# Shaping a minibinder against XerD

The target is the site-specific tyrosine recombinase XerD from Actinomycetes: MKPAASDLRLEGSVGWRLAGPAAGRYGLVNEYLGYLADRNYSPKTVRAYGFDLLAFCRWLESEDAALGEVNTDMLLRFLAACREARLPGRPGPNVVTMAGRPADAYAATTINRRLAAISGMFAFRAMRDPDQPNPVPKGREARRVVPGEKTGLLGHTVRKPRPRSTLRLREPKRLPRPLTSAQAGELLESLRTWRDRAIAGLMLYCGLRSCEVLALDVTDADIGGRWLRVWGKGSKERRVPLDVDVARAVQVYLLTERPESDSRRMFLVAKGPSRGQPLTAAGLRTIFRYHRQVTGIVGGHPHALRHSFGTALAEAGVDLTVMRDLLGHTHIDTTARYIHLAPTRVKEEFDAARARIRDRDRPAGSV

The starting binder has 78 residues and three helices: MSVRQLLVYMYFEIHDMYMQADGEDEEELDRMLDEVYDLYQELKARGGKVDEELEKRLQSVYERFEKMDEKFEKKEEN

The predicted pose of the binder on its target:
């Protein structure tokens, strides 16, 4: 059974500690927080680690897992969940929303603090019980995160030039693999609403970023002409060809599923207390997280869908010139007027490529 | 992964960073988009021939891409 809300909480009446009926299951946390206090860590530091460990324990509770069961794979899943949830940090000024990064640009700082707290706790456990493996990844990045485990006191004096880059679980040189046709189809079939199919299709087949999808207004879609108006950097608009299957999904969503609303946003919350309000970045991430879990497709997140779009077009022989125009890069002043003369050609190339991809990926006997 | 596929991959990644960037980073990412585009067109026009000069230019833009990717990863973490 999963309780609707965790009973775990952090209390500071006599030093910082986990409290609540379930706190006994996570006694290692309170041992570690006490250890930090005994080693003269500031109360603010102990409190911050306490909240980070509380978040981890609440997640373990939702996974029906104990601290003794934590392995590297579970830790990686927790960190992925943190990045998907975009837990509230101290957001910078709302200006970051105009830079094309959602408020989650500051979630990496929170994730780094959580990893440091978790790493410290498991290093503490390993010191006291050598038979317990440390689930924190080893290597150069692990040495920087847990300096007492690998580097000794010298690690503390080398002020980490990259403490936040200790999230090495996402290496910069790891290239995400695009979804196969089978994976894309499976993901799309797992989506039960025309809203969600339209959202995924806009990213996978039309190349939109998730923030661009969420910013669409109902009037931005020309279903009959199969054009979509998309607002880009610096309030510049571009026209994007609307794939024929995506246009159908958008039309069916608008006609049969979109709730009555004062909002002009195309995509709305379909149920619950927020029904009829604009779908948020957090809501979108929840949709894709659920379907990744159901399908087991690890790369079924918005960033990977956009990569799959680019890769599929390239494999279908689409020139980068066409992709550049689809993305609306450059050509701001006089070229914008010239590009107006080119959009029909871009759409023709897009449609031809989509048809080739459809024919290549068509299962036998399907429509 | 072919060189053409790498250039397309880099183009989309650089564009994502460009959409989020401002100031000097935006200007550099904009230049990198043009460079990747030019390399792609030159590779295509040469039918994959004359790799030494293209390879050096590709390696140069790839190294700049990795620096910027690492920088945006750090901003994301901060």
């Amino acid at each position: 059974m999963k309780p609707a809300a965790s009973d775990l909480r952090l209390e500071g009446s006599v030093g910082w500690r986990l409290a609540g009926p379930a706190a006994g299951r996570y006694g290692l946390v309170n041992e570690y927080l006490g250890y930090l206090a005994d080693r003269n860590y500031s109360p603010k530091t102990v409190r911050a680690y306490g909240f980070d460990l509380l978040a981890f324990c609440r997640w373990l509770e939702s996974e029906d897992a104990a601290l003794g069961e934590v392995n590297t794979d579970m830790l990686l899943r927790f960190l992925a969940a943190c990045r998907e949830a975009r837990l509230p940090g101290r957001p910078g000024p709302n200006v970051v929303t105009m830079a094309g990064r959602p408020a989650d640009a500051y979630a990496a700082t929170t994730i780094n603090r959580r990893l440091a707290a978790i790493s410290g706790m498991f290093a503490f456990r390993a010191m006291r019980d050598p038979d317990q493996p440390n689930p924190v990844p080893k290597g150069r990045e692990a040495r920087r995160v847990v300096p007492g485990e690998k580097t000794g006191l010298l690690g503390h004096t080398v002020r980490k030039p990259r403490p936040r880059s200790t999230l090495r679980l996402r290496e910069p040189k790891r290239l995400p693999r695009p979804l196969t046709s089978a994976q894309a189809g499976e993901l799309l079939e797992s989506l039960r609403t025309w809203r969600d199919r339209a959202i995924a299709g806009l990213m996978l087949y039309c190349g939109l970023r998730s923030c661009e999808v969420l910013a669409l207004d109902v009037t931005d879609a020309d279903i009959g002409g199969r054009w979509l108006r998309v607002w880009g950097k610096g309030s510049k608009e571009r026209r994007v060809p609307l794939d024929v299957d995506v246009a159908r999904a958008v039309q069916v969503y608008l006609l049969t599923e979109r709730p009555e609303s004062d909002s002009r946003r195309m995509f709305l919350v379909a149920k619950g207390p927020s029904r009829g309000q604009p779908l948020t970045a957090a809501g979108l991430r929840t949709i894709f997280r659920y379907h990744r879990q159901v399908t087991g497709i690890v790369g079924g997140h918005p960033h990977a869908l956009r990569h799959s779009f680019g890769t599929a077009l390239a494999e279908a022989g689409v020139d980068l010139t066409v992709m550049r125009d689809l993305l609306g890069h450059t050509h701001i002043d006089t070229t914008a007027r010239y590009i107006h003369l080119a959009p029909t050609r871009v759409k023709e190339e897009f449609d031809a490529a989509r048809a080739r991809i459809r024919d290549r990926d068509r299962p036998a006997g399907s429509v | 992964m072919s060189v053409r596929q790498l250039l397309v991959y880099m183009y989309f990644e650089i564009h994502d960073m460009y959409m989020q960037a401002d100031g000097e980073d935006e200007e550099e990412l904009d230049r990198m988009l043009d460079e990747v585009y030019d390399l792609y067109q030159e590779l295509k026009a040469r039918g994959g021939k004359v790799d030494e000069e293209l390879e050096k230019r590709l390696q140069s833009v790839y190294e700049r891409f990795e620096k910027m990717d690492e920088k945006f990863e750090k901003k994301e973490e901060n």

Binder helix 1 lays Y11 and F12 against a largely hydrophobic target patch that includes L320, M323 and L327, and sets D16 beside target R209 and R306. Helix 2 meets the target around D319 to R324, and both helices touch loops bearing target K233 and H329. Throughout, residues numbered above 78 belong to the target, and all others mentioned belong to the binder.

Every structure and outcome here is computed rather than measured, so real binding may differ.

## Helix 3 and the edges of the site

What does E66M do on helix 3? Predicted affinity holds steady, so the starting design remains the incumbent, the best so far. The glutamate only grazes target K173, whereas methionine rests against P172. The binder also shifts, and its E13 stops packing against target H307, so gain and loss may cancel.

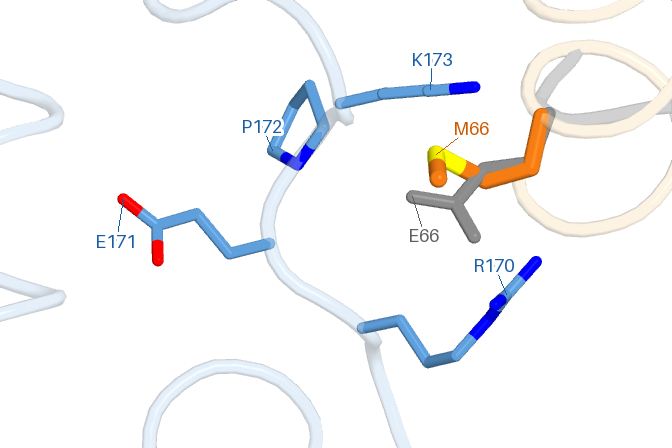
E66M near target P172 and K173, with the old side chain gray, the new one orange and target residues blue. The close-ups each come from a single predicted structure, whose polar contacts are dashed; some don't hold up in repeat predictions, and the text doesn't count them.

How does Y18L fare on helix 1? It is predicted to bind worse and is dropped. The tyrosine lies against target K233 and H329, with a backbone hydrogen bond to K233. The leucine design cannot be placed reliably, leaving its contacts unknown, but a broad ring may span these loops better than a shorter, branched chain.

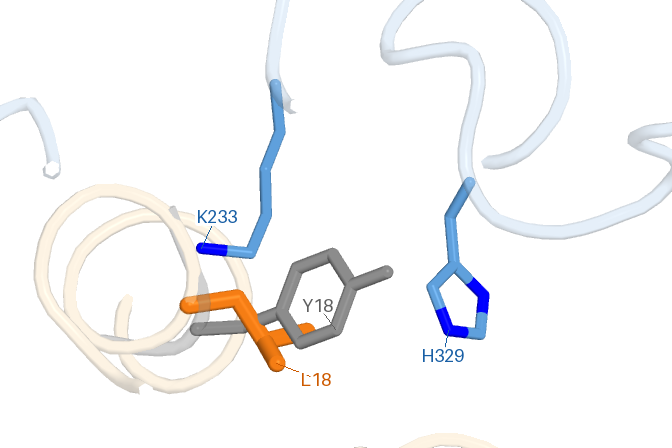
Y18L beside target K233 and H329.

Does E77A, late in helix 3, make a difference? The modelled interaction is about as strong as before, and the incumbent stays. Neither side chain holds a lasting contact with the target. The binder shifts and its E13 lets go of target H307, suggesting that this hydrogen bond is dispensable.

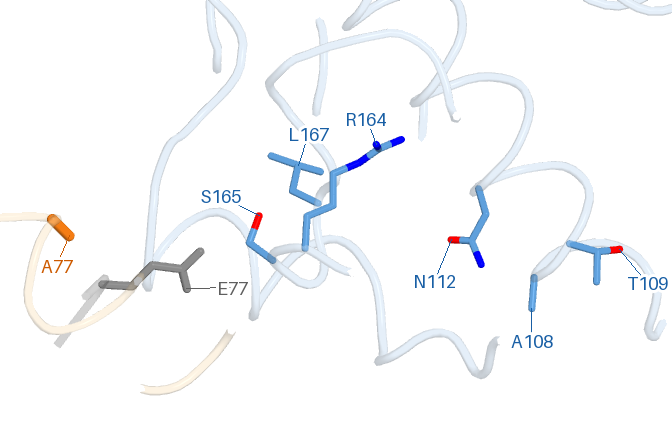
E77A with target N112, R164 and S165.

What about D34H on helix 2? It is predicted to bind about equally well and is not kept. Aspartate just brushes target H329, while histidine leans on Y338. Other contacts rearrange, with binder Y9 trading target P176 for P172, but they bring no clear net benefit.

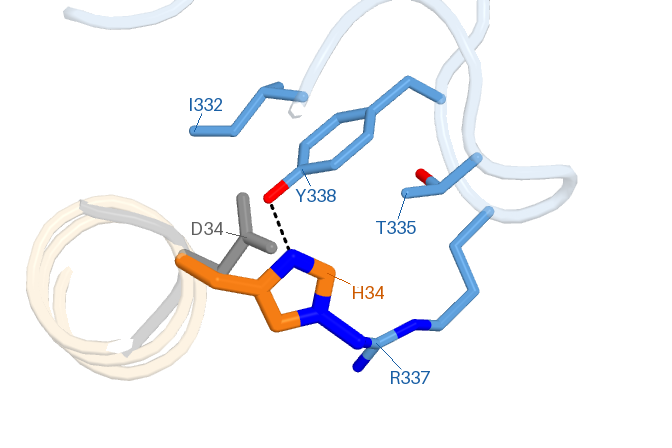
D34H near target I332, R337 and Y338.

Does N78Y matter at the binder's tip? Predicted affinity is essentially unchanged, and the incumbent stands. Asparagine has no regular partner, whereas tyrosine reaches target H301. A chain end may be too mobile for such a contact to count.

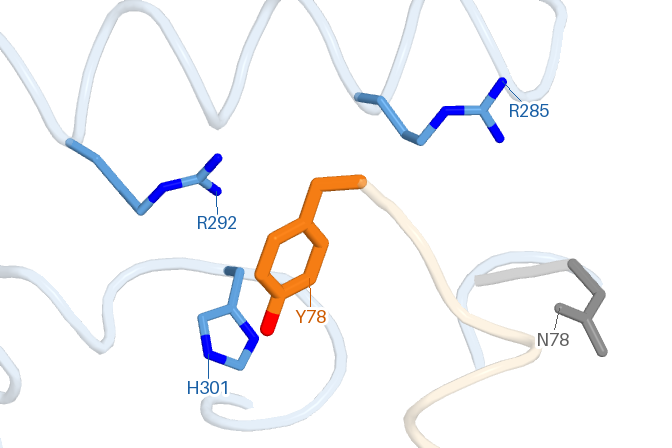
N78Y with target R285, R292 and H301.

## The hydrophobic patch and the surrounding arginines

What happens with Y37M on helix 2? The design is predicted to bind far better and becomes the incumbent. Tyrosine sits against target L320, T321 and R324 and hydrogen-bonds to T321. Methionine gives up that bond but keeps all three neighbours and adds Y338.

Its flexible, nonpolar chain probably fits this surface better than a rigid ring. The binder also resettles, so that its Y9 hydrogen-bonds to the backbone of target R174 and its D69 forms a salt bridge with that arginine.

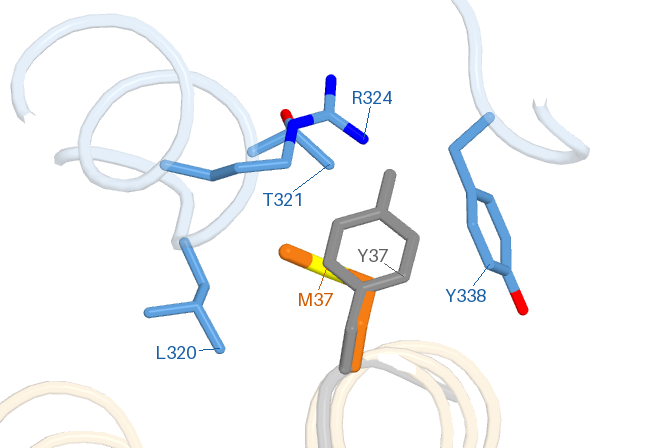
Y37M among target L320, T321, R324 and Y338.

How does D16Y+E52Q+Q59N+D69Y compare? It is an equally good predicted binder, so the incumbent remains. Y16 replaces salt bridges to target R209 and R306 with packing against them, while Y69 exchanges the R174 salt bridge for contact with P176. Positions 52 and 59 have little or no contact either way. Aromatic packing may be compensating for the lost charge pairs.

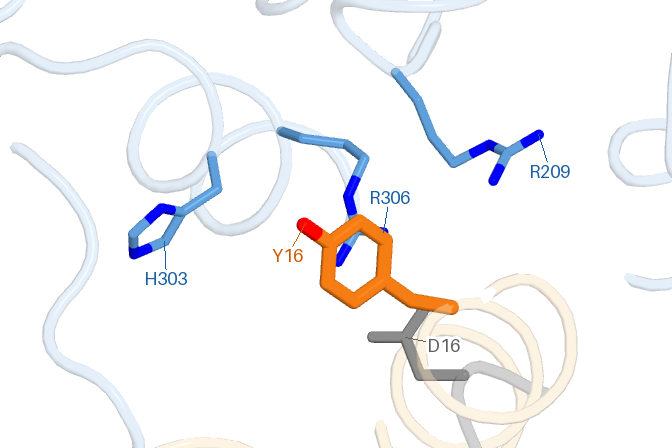
D16Y beside target R209, H303 and R306.

What follows from F12L+D38E+Y62F? Predicted affinity falls sharply, and the changes are discarded. F12 nestles among target R306, F309, G310, M323 and L327, but leucine reaches only G310. D38 has a salt bridge to R337 and a hydrogen bond to Y338, and the longer glutamate keeps neither. Position 62 moves from L169 to R170. The losses at 12 and 38 are both plausible causes, and this design cannot separate them.

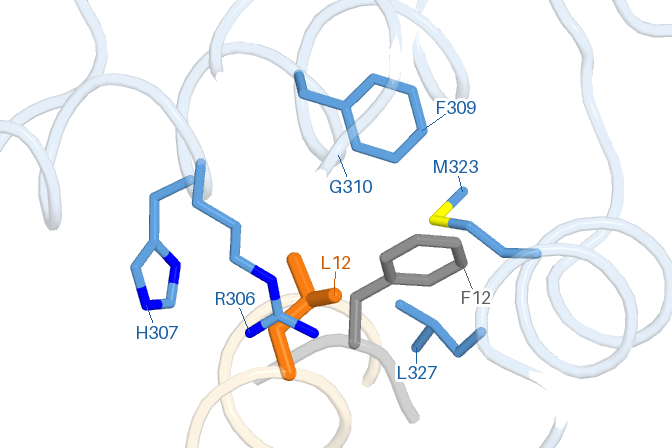
F12L among target R306, F309, G310, M323 and L327.

And D38F on its own? It is predicted to destabilize the complex, so D38 stays. Phenylalanine finds no stable contact to replace the bonds to target R337 and Y338. Since glutamate also loses them, both the charge and the short reach of aspartate seem to matter.

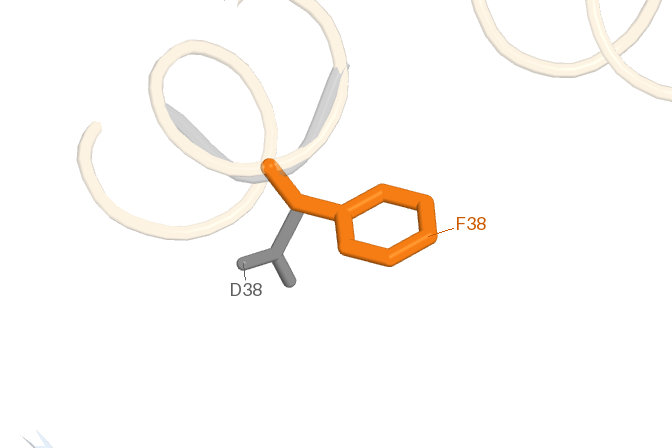
D38F, with no target residue close enough to be drawn.

Where does D16T+A21L+E26W+D69R lead? To a far poorer predicted binder, which is set aside. In the incumbent, D16 pairs with target R209 and R306, E26 with K233, and D69 with R174, while A21 makes a backbone hydrogen bond to K233. No dependable arrangement emerges for the new design. Removing three acids that face basic residues, and reversing one charge, may be costly, but no single change can be blamed.

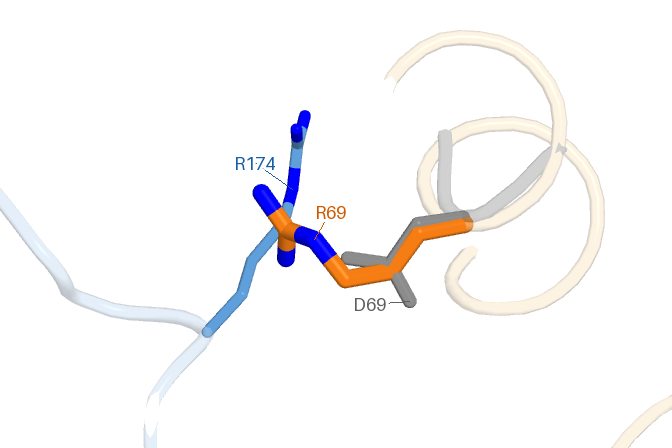
D69R beside target R174.

## Along helix 1 and its neighbours

What does Y9M+D16S+E66M do? The modelled interaction gets stronger, making this the incumbent. M9 keeps target H307 but surrenders the tyrosine's contacts with R174, L175 and P176. Position 66, previously unengaged, now lies against R174 and L175. S16 replaces two salt bridges with a hydrogen bond to R209, and binder Q5 and V8 settle against target A314.

E66M alone made no clear difference earlier, so it may help only once Y9 makes room, or the gain may come from the other changes.

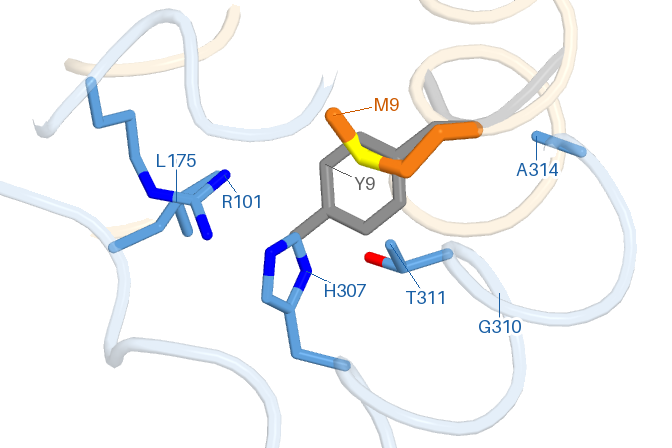
Y9M near target L175, H307, T311 and A314.

Does Q20H alter anything? Predicted affinity stays level, and glutamine is retained. Both side chains hydrogen-bond to target E212, while packing moves from C211 to E212 and G232. This looks like an even exchange of polar residues.

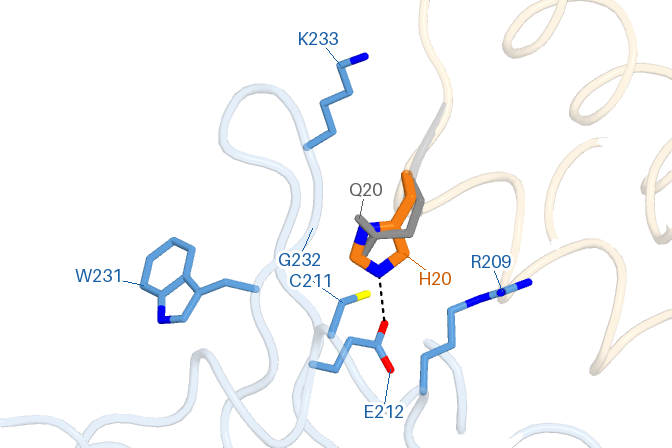
Q20H near target C211, E212 and G232.

How does Y11E+Y18L+Y40E+E73F turn out? It is predicted to bind far worse, and the incumbent holds. Before the changes, Y11 covers target L320, R324 and L327, Y18 touches K236 and H329, Y40 packs and hydrogen-bonds at D319 and L320, and E73 pairs with R209 and R306.

The new contacts are too uncertain to read. Glutamates beside leucines and acidic D319 are likely unfavorable, as is losing the salt bridges of E73, though only Y18L has been tested alone.

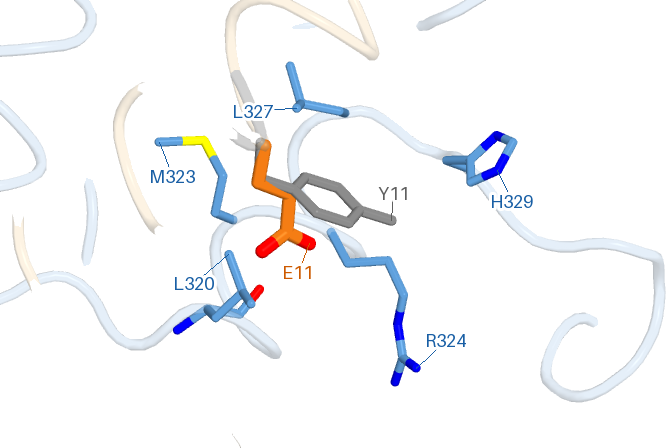
Y11E beside target L320, M323, R324 and L327.

What is the effect of S16Q? The modelled interaction gets weaker, so serine stays. Its hydrogen bond to target R209 gives way to one between glutamine and the backbone of G207, and binder D34 gains contact with target H331. Size alone is an unlikely explanation, since tyrosine was tolerated here in combination. Engaging R209, as aspartate, tyrosine and serine all do, may matter more.

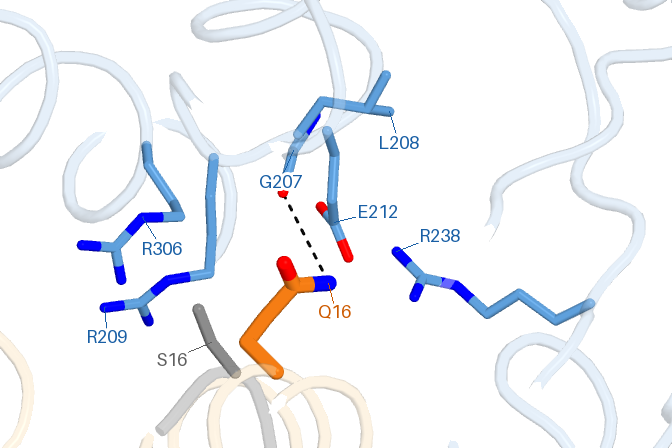
S16Q near target G207, R209 and R306.

What comes of Q5T+M17I+Q41L+K56R? Predicted affinity rises, and the design becomes the incumbent. T5 keeps target A314 and adds E315. Q41 only skims T321, whereas leucine packs against Y338. Neither I17 nor R56 has a consistent target contact. As the binder shifts, its R4 engages target G317 and the V318 backbone, and its M9 moves from H307 to T311. Added packing at 5 and 41 could explain the gain, though neither is isolated.

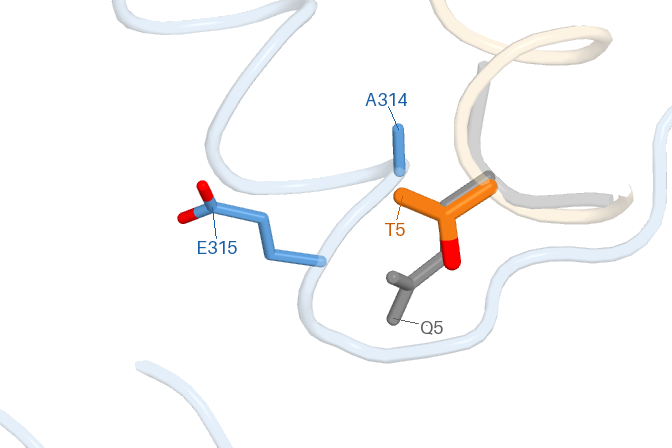
Q5T beside target A314 and E315.

## The whole interface

This incumbent is the best design overall and is predicted to bind far better than the start. It carries Q5T+Y9M+D16S+M17I+Y37M+Q41L+K56R+E66M.

Its sequence is: MSVRTLLVMMYFEIHSIYMQADGEDEEELDRMLDEVMDLYLELKARGGKVDEELERRLQSVYERFMKMDEKFEKKEEN

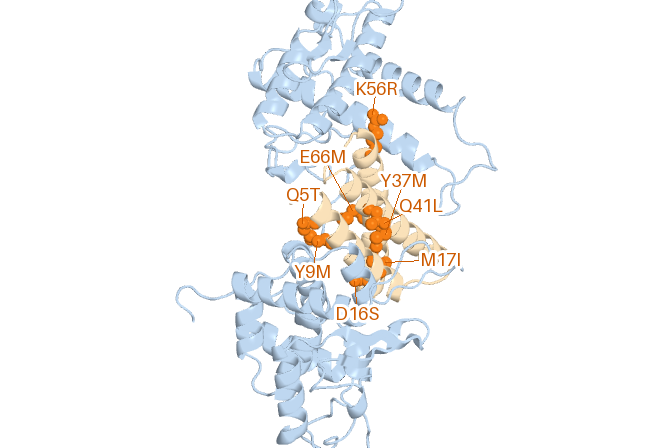
The final complex, with the target pale blue, the binder pale orange and side chains that differ from the start as orange spheres.

The predictions favor a nonpolar centre, with aromatic Y11 and F12 over target L320, M323 and L327, and a flexible methionine at 37 reaching Y338. M37 is the only gain traced to a single change, while the case for the two rings rests on their contacts and on combined changes.

Around that centre, they favor an aromatic residue at 18 against target K233 and H329, a short acid at 38 for R337 and Y338, and a residue such as serine at 16 that can engage R209 or R306. T5, M9, L41 and M66 are supported only as members of groups.

They argue against leucine at 18, longer side chains at 38 and glutamine at 16. More tentatively, they disfavor shrinking F12, putting acids at 11 and 40, or removing several acids that face the target's basic residues at once. Extra contacts at the rim, on their own, bring little predicted benefit.